A binder for this H-NS family nucleoid-associated regulatory protein from Pantoea has to recognize a long, mostly helical surface on which nonpolar side chains are interspersed with lysines and glutamates. The chemical problem is to cover the hydrocarbon while leaving the charges with water or a suitable partner.

Target sequence: MTINLETTKSYIDSLPFESAEKYVAALQKHLESIKEQKKLEAIEKAKEILREAGISLDDLTGKKQETEKPKQNRKPSEKIAFIYKGKDYELSSGGRTTPEVQGLFKIFRVEKKKELIEMIKAKKAEGVTDFRIVQ

Starting minibinder, 75 residues: SKTISEFLEAEKEELKADLEELEEIIKGLKKVLKKNNNPKIEQALEVFKELKKVIKELLKIVEELMEAISKKKKG

Computed backbone of the complex, before any changes:
């Protein structure tokens, strides 16, 4: 469906509020679908193009690479803890990144959990306090 | 349950976050292009620039829908 903004606004204006709400809700779902489709198409197209040049898109986007495996029988990854804007965070260099920590990636503009940990250790992460290493 | 205004506000913030992420991708590709002047890197850069344009258009549409619903609430 092609969205013509001028026509759409006129149609919304012509409807009773309850009908306009339902129409806008349907549009919002459609817009989200278009966004996800366009994102997926662009990422896949770019991955194919870059693969022909021997370049990984993951290196550019901060997406965690699947690199060499950790050594076997290694101790669990180091954990760190800190406070940011009054909230207590705990993370390790291994394992899953929680949604709370993913939000910090956007705030501090880092691509990987390791980069965030290094930034905090170097005291370059503004607003982070009470840094400590937890075992 | 959420109102349509709450859904639209959430979509607006998600689109803004997507734009920020996309700007970082474009910045990264430009850095690689400086090191390796490869037409494939330029092609990939264009793909993401076009996506950025699409997301900006979607953001504008969401903002206009928010305005349109807000006007009807007043009236």
């Amino acid at each position: 469906m092609t969205i013509n903004l001028e026509t759409t606004k006129s149609y919304i204006d012509s409807l009773p509020f309850e009908s306009a709400e339902k129409y806008v809700a349907a549009l919002q779902k459609h817009l989200e679908s278009i966004k996800e489709q366009k994102k997926l198409e662009a990422i896949e197209k770019a991955k194919e193009i870059l693969r022909e040049a021997g370049i990984s898109l993951d290196d550019l986007t901060g997406k965690k690479q699947e690199t060499e495996k950790p050594k076997q029988n290694r101790k669990p990854s180091e954990k760190i803890a800190f406070i940011y804007k009054g909230k207590d965070y705990e993370l390790s260099s291994g394992g899953r990144t929680t949604p709370e920590v993913q939000g910090l990636f956007k705030i501090f503009r880092v691509e990987k959990k390791k980069e965030l940990i290094e930034m905090i250790k170097a005291k370059k992460a503004e607003g982070v306090t009470d840094f400590r290493i937890v075992q | 349950s959420k109102t349509i205004s709450e859904f639209l506000e959430a979509e607006k913030e998600e689109l803004k976050a997507d734009l920020e992420e996309l700007e970082e991708i474009i910045k990264g590709l430009k850095k690689v292009l400086k090191k390796n002047n490869n037409p494939k890197i330029e092609q990939a850069l264009e793909v993401f620039k076009e996506l950025k344009k699409v997301i900006k258009e979607l953001l504008k549409i969401v903002e206009e829908l928010m305005e349109a619903i807000s006007k009807k609430k007043k009236g």

Every structure and effect described here comes from a prediction model, and nothing about binding has been measured. Each mutant is built from and compared with the reference, the best design so far, which at first is the starting minibinder. Edited residues always belong to the binder, whose two helices both meet the target.

The first mutant combines Phe7 to Ala, Glu14 to Asp and Ala44 to Glu, and its predicted binding is much weaker. Ala7 gives up only a glancing contact, and Asp14 keeps the salt bridge to target Lys35. Glu44, however, places a carboxylate among target Ala46, Ile49 and Leu50, a probable desolvation cost. Nearby, binder Leu29 and Phe48 lose target Leu50 and Leu57, respectively.

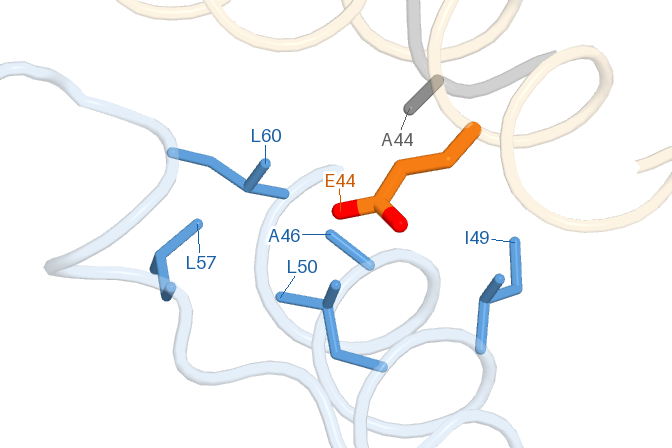
Ala44 to Glu near Ala46, Ile49 and Leu50, with the old side chain gray, the new one orange and target residues blue. Throughout, dashed lines are the polar contacts of just the one model drawn; some don't hold up in repeat predictions, and the text doesn't count them.

With Ile4 to Val, Ile25 to Leu and Lys72 to Pro, the binder is predicted to bind far more weakly. The model cannot place it reliably, so any explanation rests on the reference. There, Lys72 hydrogen-bonds to the backbone of target Ile12, Asp13 and Leu15, which proline cannot do.

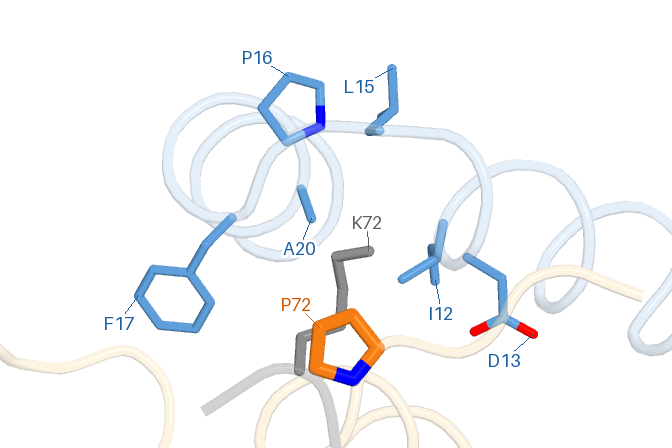
Lys72 to Pro, overlaid on the reference pose, near target Ile12, Asp13, Leu15 and Phe17.

Leu29 to Lys together with Ile61 to Met leaves predicted binding essentially unchanged. Lys29 lets go of target Leu50 but keeps Leu60, while Met61 adds target Met1 to Ile3, Leu5 and Leu31. The loss and gain may cancel, or both may be minor.

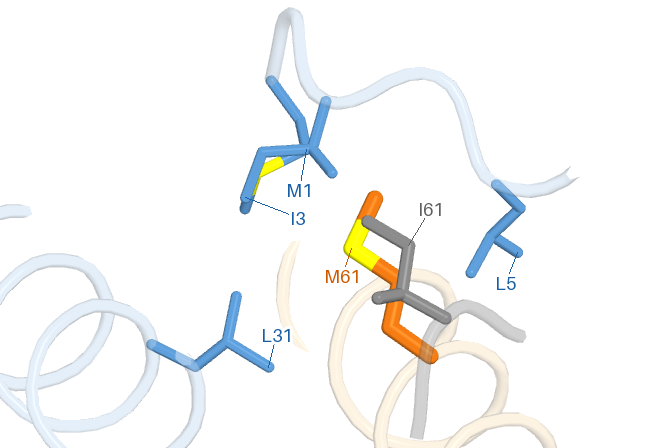
Ile61 to Met beside target Met1, Ile3, Leu5 and Leu31.

For Val54 to Ala with Ile69 to Met, predicted binding is about the same. Alanine still meets target Lys38, and the longer methionine reaches target Phe17 as well as Ala20, Glu21 and Val24. The reference stays as it is.

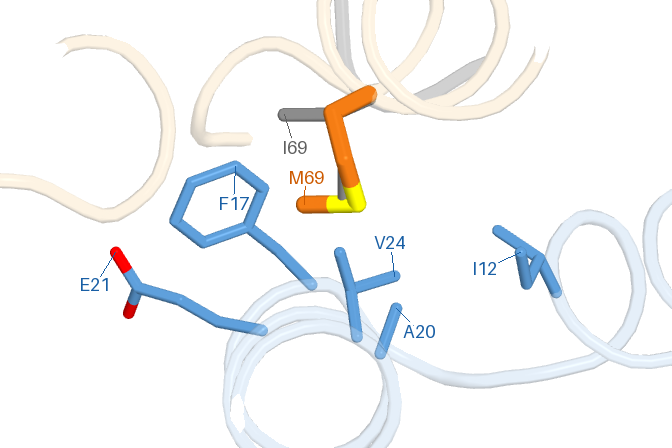
Ile69 to Met beside target Phe17, Ala20, Glu21 and Val24.

A mutant carrying Ile4 to Val, Leu8 to Glu, Ala44 to Leu and Val47 to Thr is predicted to bind much more weakly. Positions 4 and 8 both lose target Val24, while Thr47 keeps its partners. Leu44 reaches the same residues as Glu44 did, and the same two neighboring contacts disappear, suggesting that bulk here, whatever its polarity, wedges the helices apart.

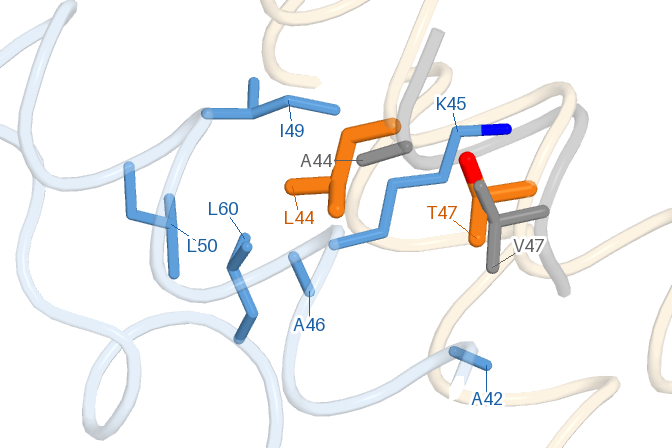
Ala44 to Leu and Val47 to Thr near target Ala42, Lys45, Ala46, Ile49 and Leu50.

Phe48 to Pro and Leu58 to Glu make predicted binding far weaker. The phenyl ring had covered target Ile43, Ala46 and Leu57; proline holds none of them and is likely to distort the second helix. Glu58 lies against target Leu31 and Lys35 without forming a salt bridge.

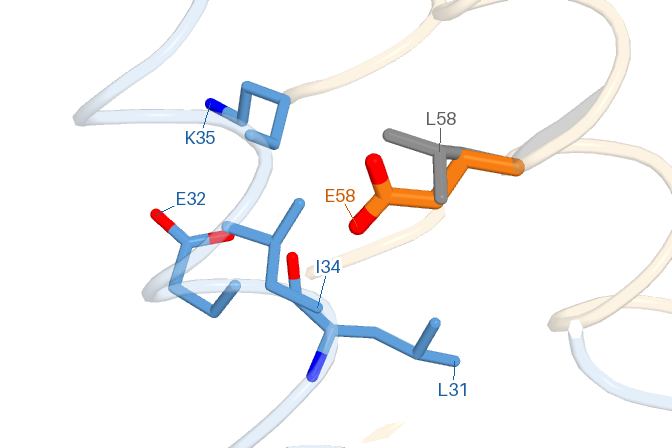
Leu58 to Glu near target Leu31, Glu32, Ile34 and Lys35.

When Glu14 to Arg, Gln43 to Met, Phe48 to Trp and Glu64 to Gln are combined, predicted binding is much weaker, and no dependable complex emerges. The edits remove the acidic partners of target Lys35 and Lys9, and tryptophan may be too large for position 48, but these causes cannot be separated.

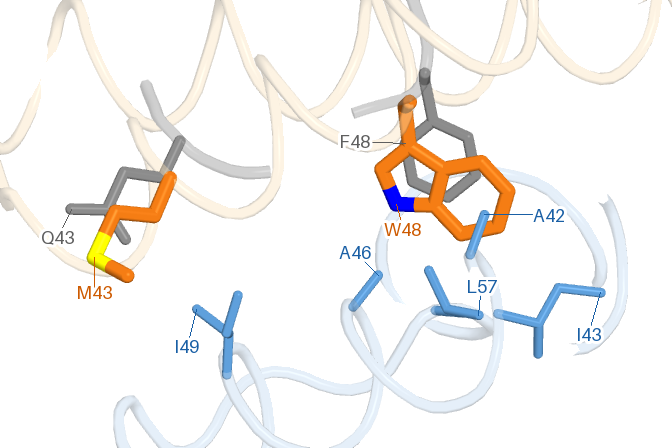
Phe48 to Trp and Gln43 to Met near target Ile43, Ala46, Ile49 and Leu57.

Glu14 to Ala, Leu58 to Glu, Ala68 to Gly and Ile69 to Val give a mutant predicted to bind far more weakly, with an uncertain placement. Plausibly the costs accumulate: a lost salt bridge to target Lys35, a charge replacing leucine, a helix-loosening glycine, and less hydrocarbon against target Ala20 and Val24.

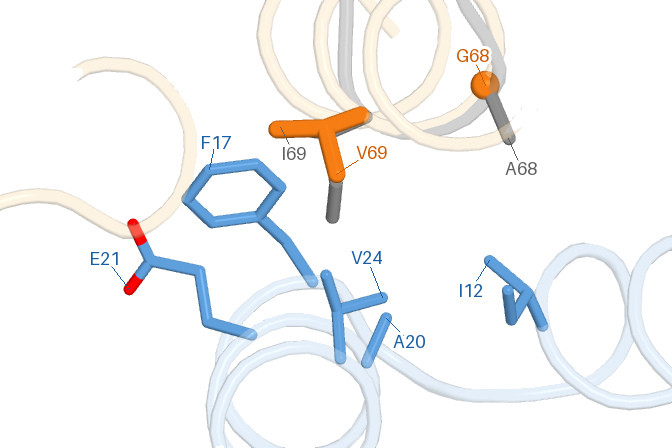
Ile69 to Val and Ala68 to Gly, overlaid on the reference pose, near target Ile12, Ala20 and Val24.

With Leu15 to Thr and Ile69 to Met, predicted binding is stronger, and this mutant becomes the reference. Threonine replaces nonpolar contact with target Lys35 by a hydrogen bond, and Met69 again reaches target Phe17. Because Met69 brought no net gain alongside Ala54, the threonine may matter, although neither edit is tested alone.

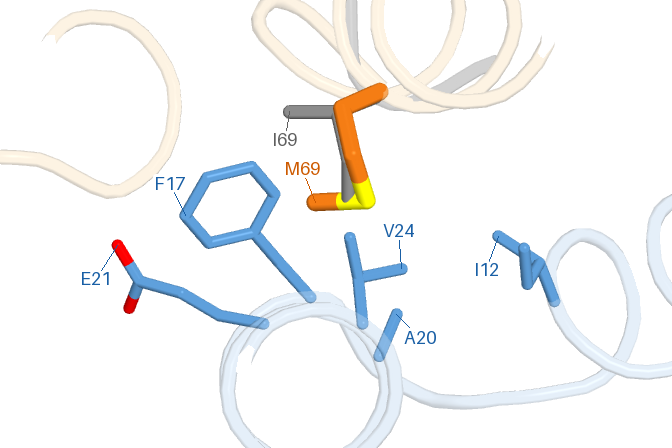
Ile69 to Met near target Ile12, Phe17, Ala20, Glu21 and Val24.

The next mutant adds Glu11 to Arg, Asp18 to Glu, Val47 to Ile and Leu58 to Phe, and is predicted to bind more tightly. All four are carried forward. Arg11 turns a like-charge approach to target Glu32 into a salt bridge, giving up one to target Lys35. Glu18 keeps the bridges to target Lys35 and Lys39, and Ile47 gains target Ala46. Phe58 spreads from target Lys35 onto Met1, Leu31 and Ile34. Better charge matching and broader nonpolar contact may both contribute.

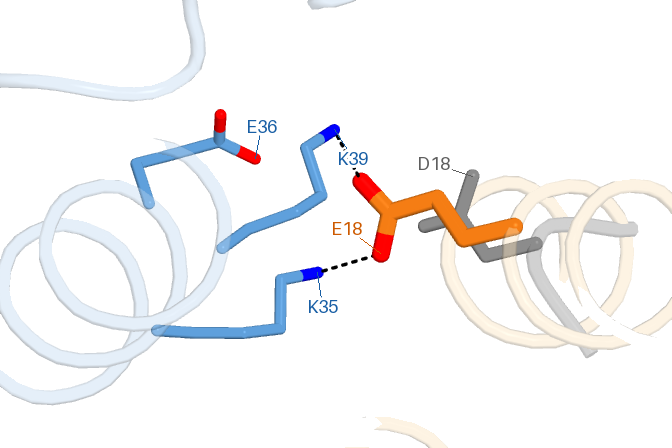
Asp18 to Glu beside target Lys35, Glu36 and Lys39.

Predicted binding is stronger after Phe7 to Met, Leu29 to Ala and Asn36 to Met, which together define the new reference. Position 7 shifts from target Gln28 and Lys29 to Ala25, and binder Arg11 now hydrogen-bonds to target Gln28, perhaps using the space the ring vacates. Yet Ala29 loses target Leu50, Thr15 loses its hydrogen bond, and Met36 has no lasting partner, so the contacts explain the gain poorly.

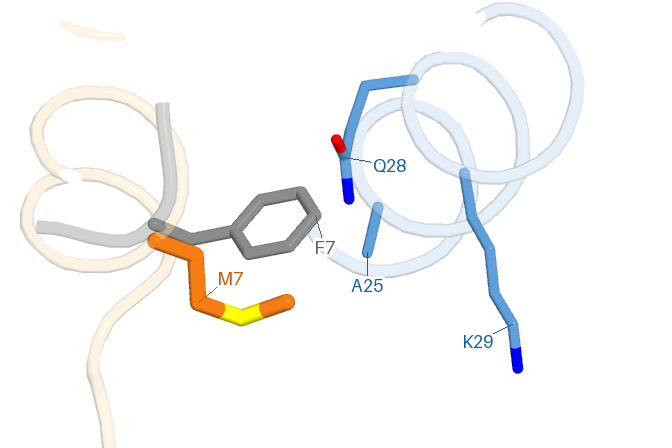
Phe7 to Met beside target Ala25, Gln28 and Lys29.

Phe58 to Tyr with Lys72 to Glu is predicted to bind more weakly. Tyrosine keeps the ring's contacts and hydrogen-bonds to target Gln28, while Arg11 loses its own bond to that residue. Glu72 abandons target Ile12, Phe17 and Ala20 along with the backbone hydrogen bonds. This is the likelier cause, since a carboxylate cannot donate to carbonyl oxygens as lysine does.

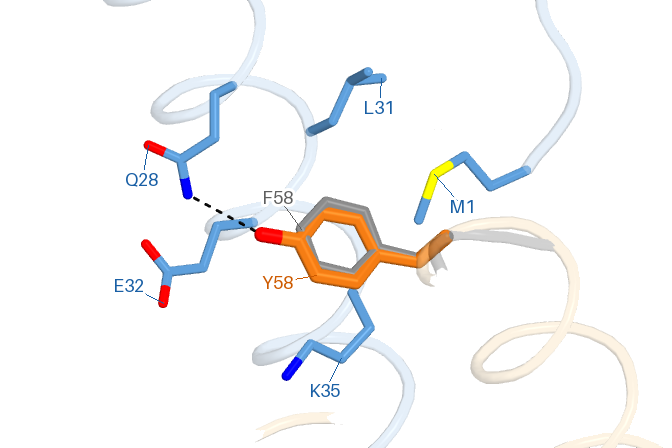
Phe58 to Tyr among target Met1, Gln28, Leu31, Glu32 and Lys35.

For Phe48 to Leu, Phe58 to Trp, Glu64 to Lys and Lys73 to Met, predicted binding is weaker. Leu48 retains target Ala46 but no longer reaches Leu50, Leu57 or Leu60, and Lys64 confronts target Lys9 with a like charge in place of a salt bridge. Trp58 adds target Gln28 and Met73 rests on target Phe17, apparently without compensating.

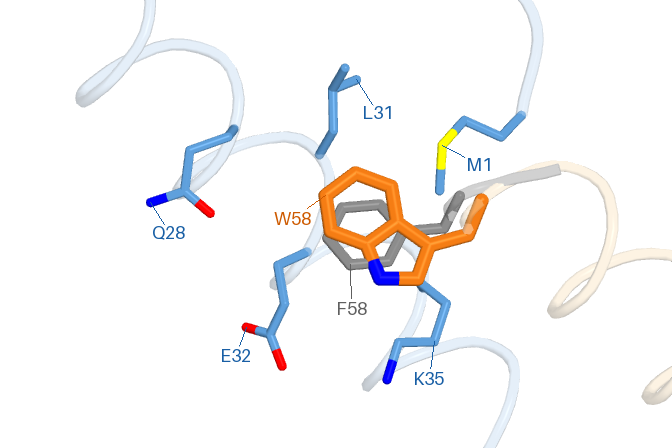
Phe58 to Trp among target Met1, Gln28, Leu31, Glu32 and Lys35.

Gln43 to Glu and Val54 to Glu produce no appreciable change in predicted binding, and are not kept. Glu43 still lies on target Ile49, while Glu54 forms a salt bridge with target Lys38 and a hydrogen bond to the Met1 backbone. Such polar contacts may only repay the cost of displacing water.

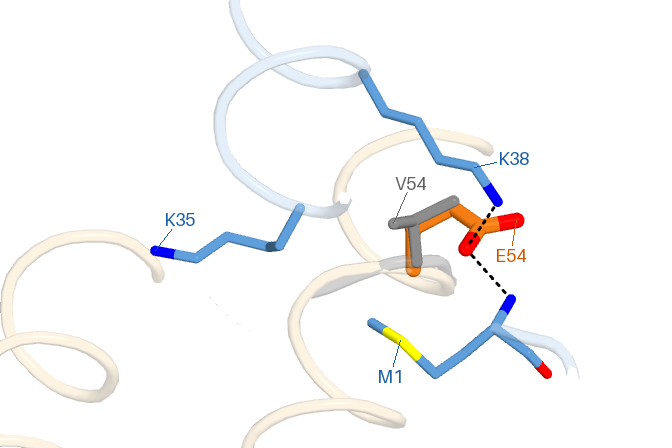
Val54 to Glu beside target Met1, Lys35 and Lys38.

With Lys40 to Ser and Met69 to His, the binder is predicted to bind more weakly. Serine loses the salt bridge to target Glu52 and only grazes Ile49 and Ala53. Histidine hydrogen-bonds to target Glu21 but leaves Phe17, Ala20 and Val24, and binder Ile4 and Leu65 also lose that valine. One polar bond seems a poor exchange for this nonpolar cluster.

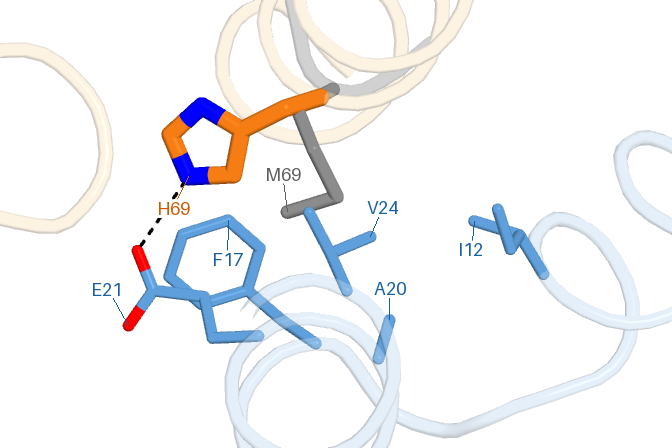
Met69 to His near target Phe17, Ala20, Glu21 and Val24.

Lys40 to Glu, Leu65 to Phe and Met69 to Asn yield much weaker predicted binding. Glu40 keeps its packing but cannot pair with target Glu52, and the short, polar Asn69 merely brushes target Glu21. Phe65 extends to target Gln28 and Leu31, where it may displace Arg11, whose hydrogen bond to Gln28 disappears.

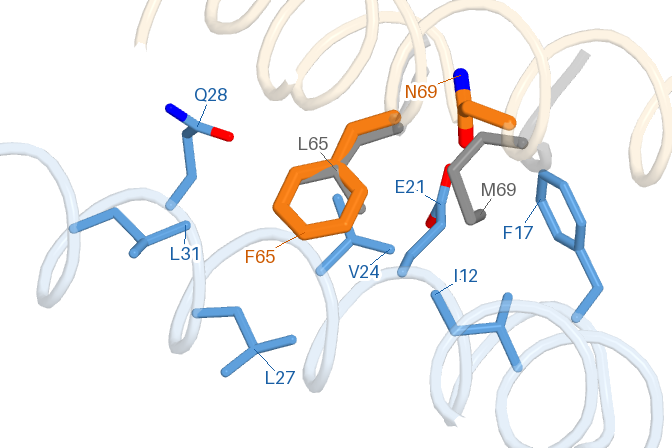
Leu65 to Phe and Met69 to Asn near target Phe17, Glu21, Val24, Leu27, Gln28 and Leu31.

The best design overall carries Met7, Arg11, Thr15, Glu18, Ala29, Met36, Ile47, Phe58 and Met69. It is predicted to bind far more tightly than the starting minibinder, and its interface is modelled with confidence.

Final sequence: SKTISEMLEARKEETKAELEELEEIIKGAKKVLKKMNNPKIEQALEIFKELKKVIKEFLKIVEELMEAMSKKKKG

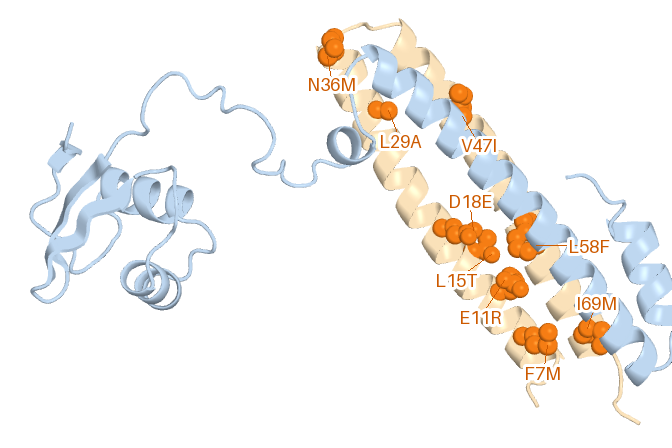
The final complex, with the target pale blue, the binder pale orange and side chains changed from the start as orange spheres.

Since the edits come in groups, individual preferences remain inferences. The predictions favor a nonpolar strip along the binder's second helix: Phe48 against target Leu50, Leu57 and Leu60; Phe58 and Ile61 around target Met1 and Leu31; and Leu65 and Met69, supported by Ile4 and Leu8 from the first helix, around target Val24. They also favor matched charges, with Arg11 at target Glu32, Glu18 at Lys35 and Lys39, Lys40 at Glu52 and Glu64 at Lys9, plus Lys72 donating hydrogen bonds to the target backbone. Positions 29 and 54 appear tolerant. The features to avoid are bulk at 44, proline or a smaller side chain at 48, a carboxylate at 58, polar residues at 69, and loss of the lysine at 40 or 72.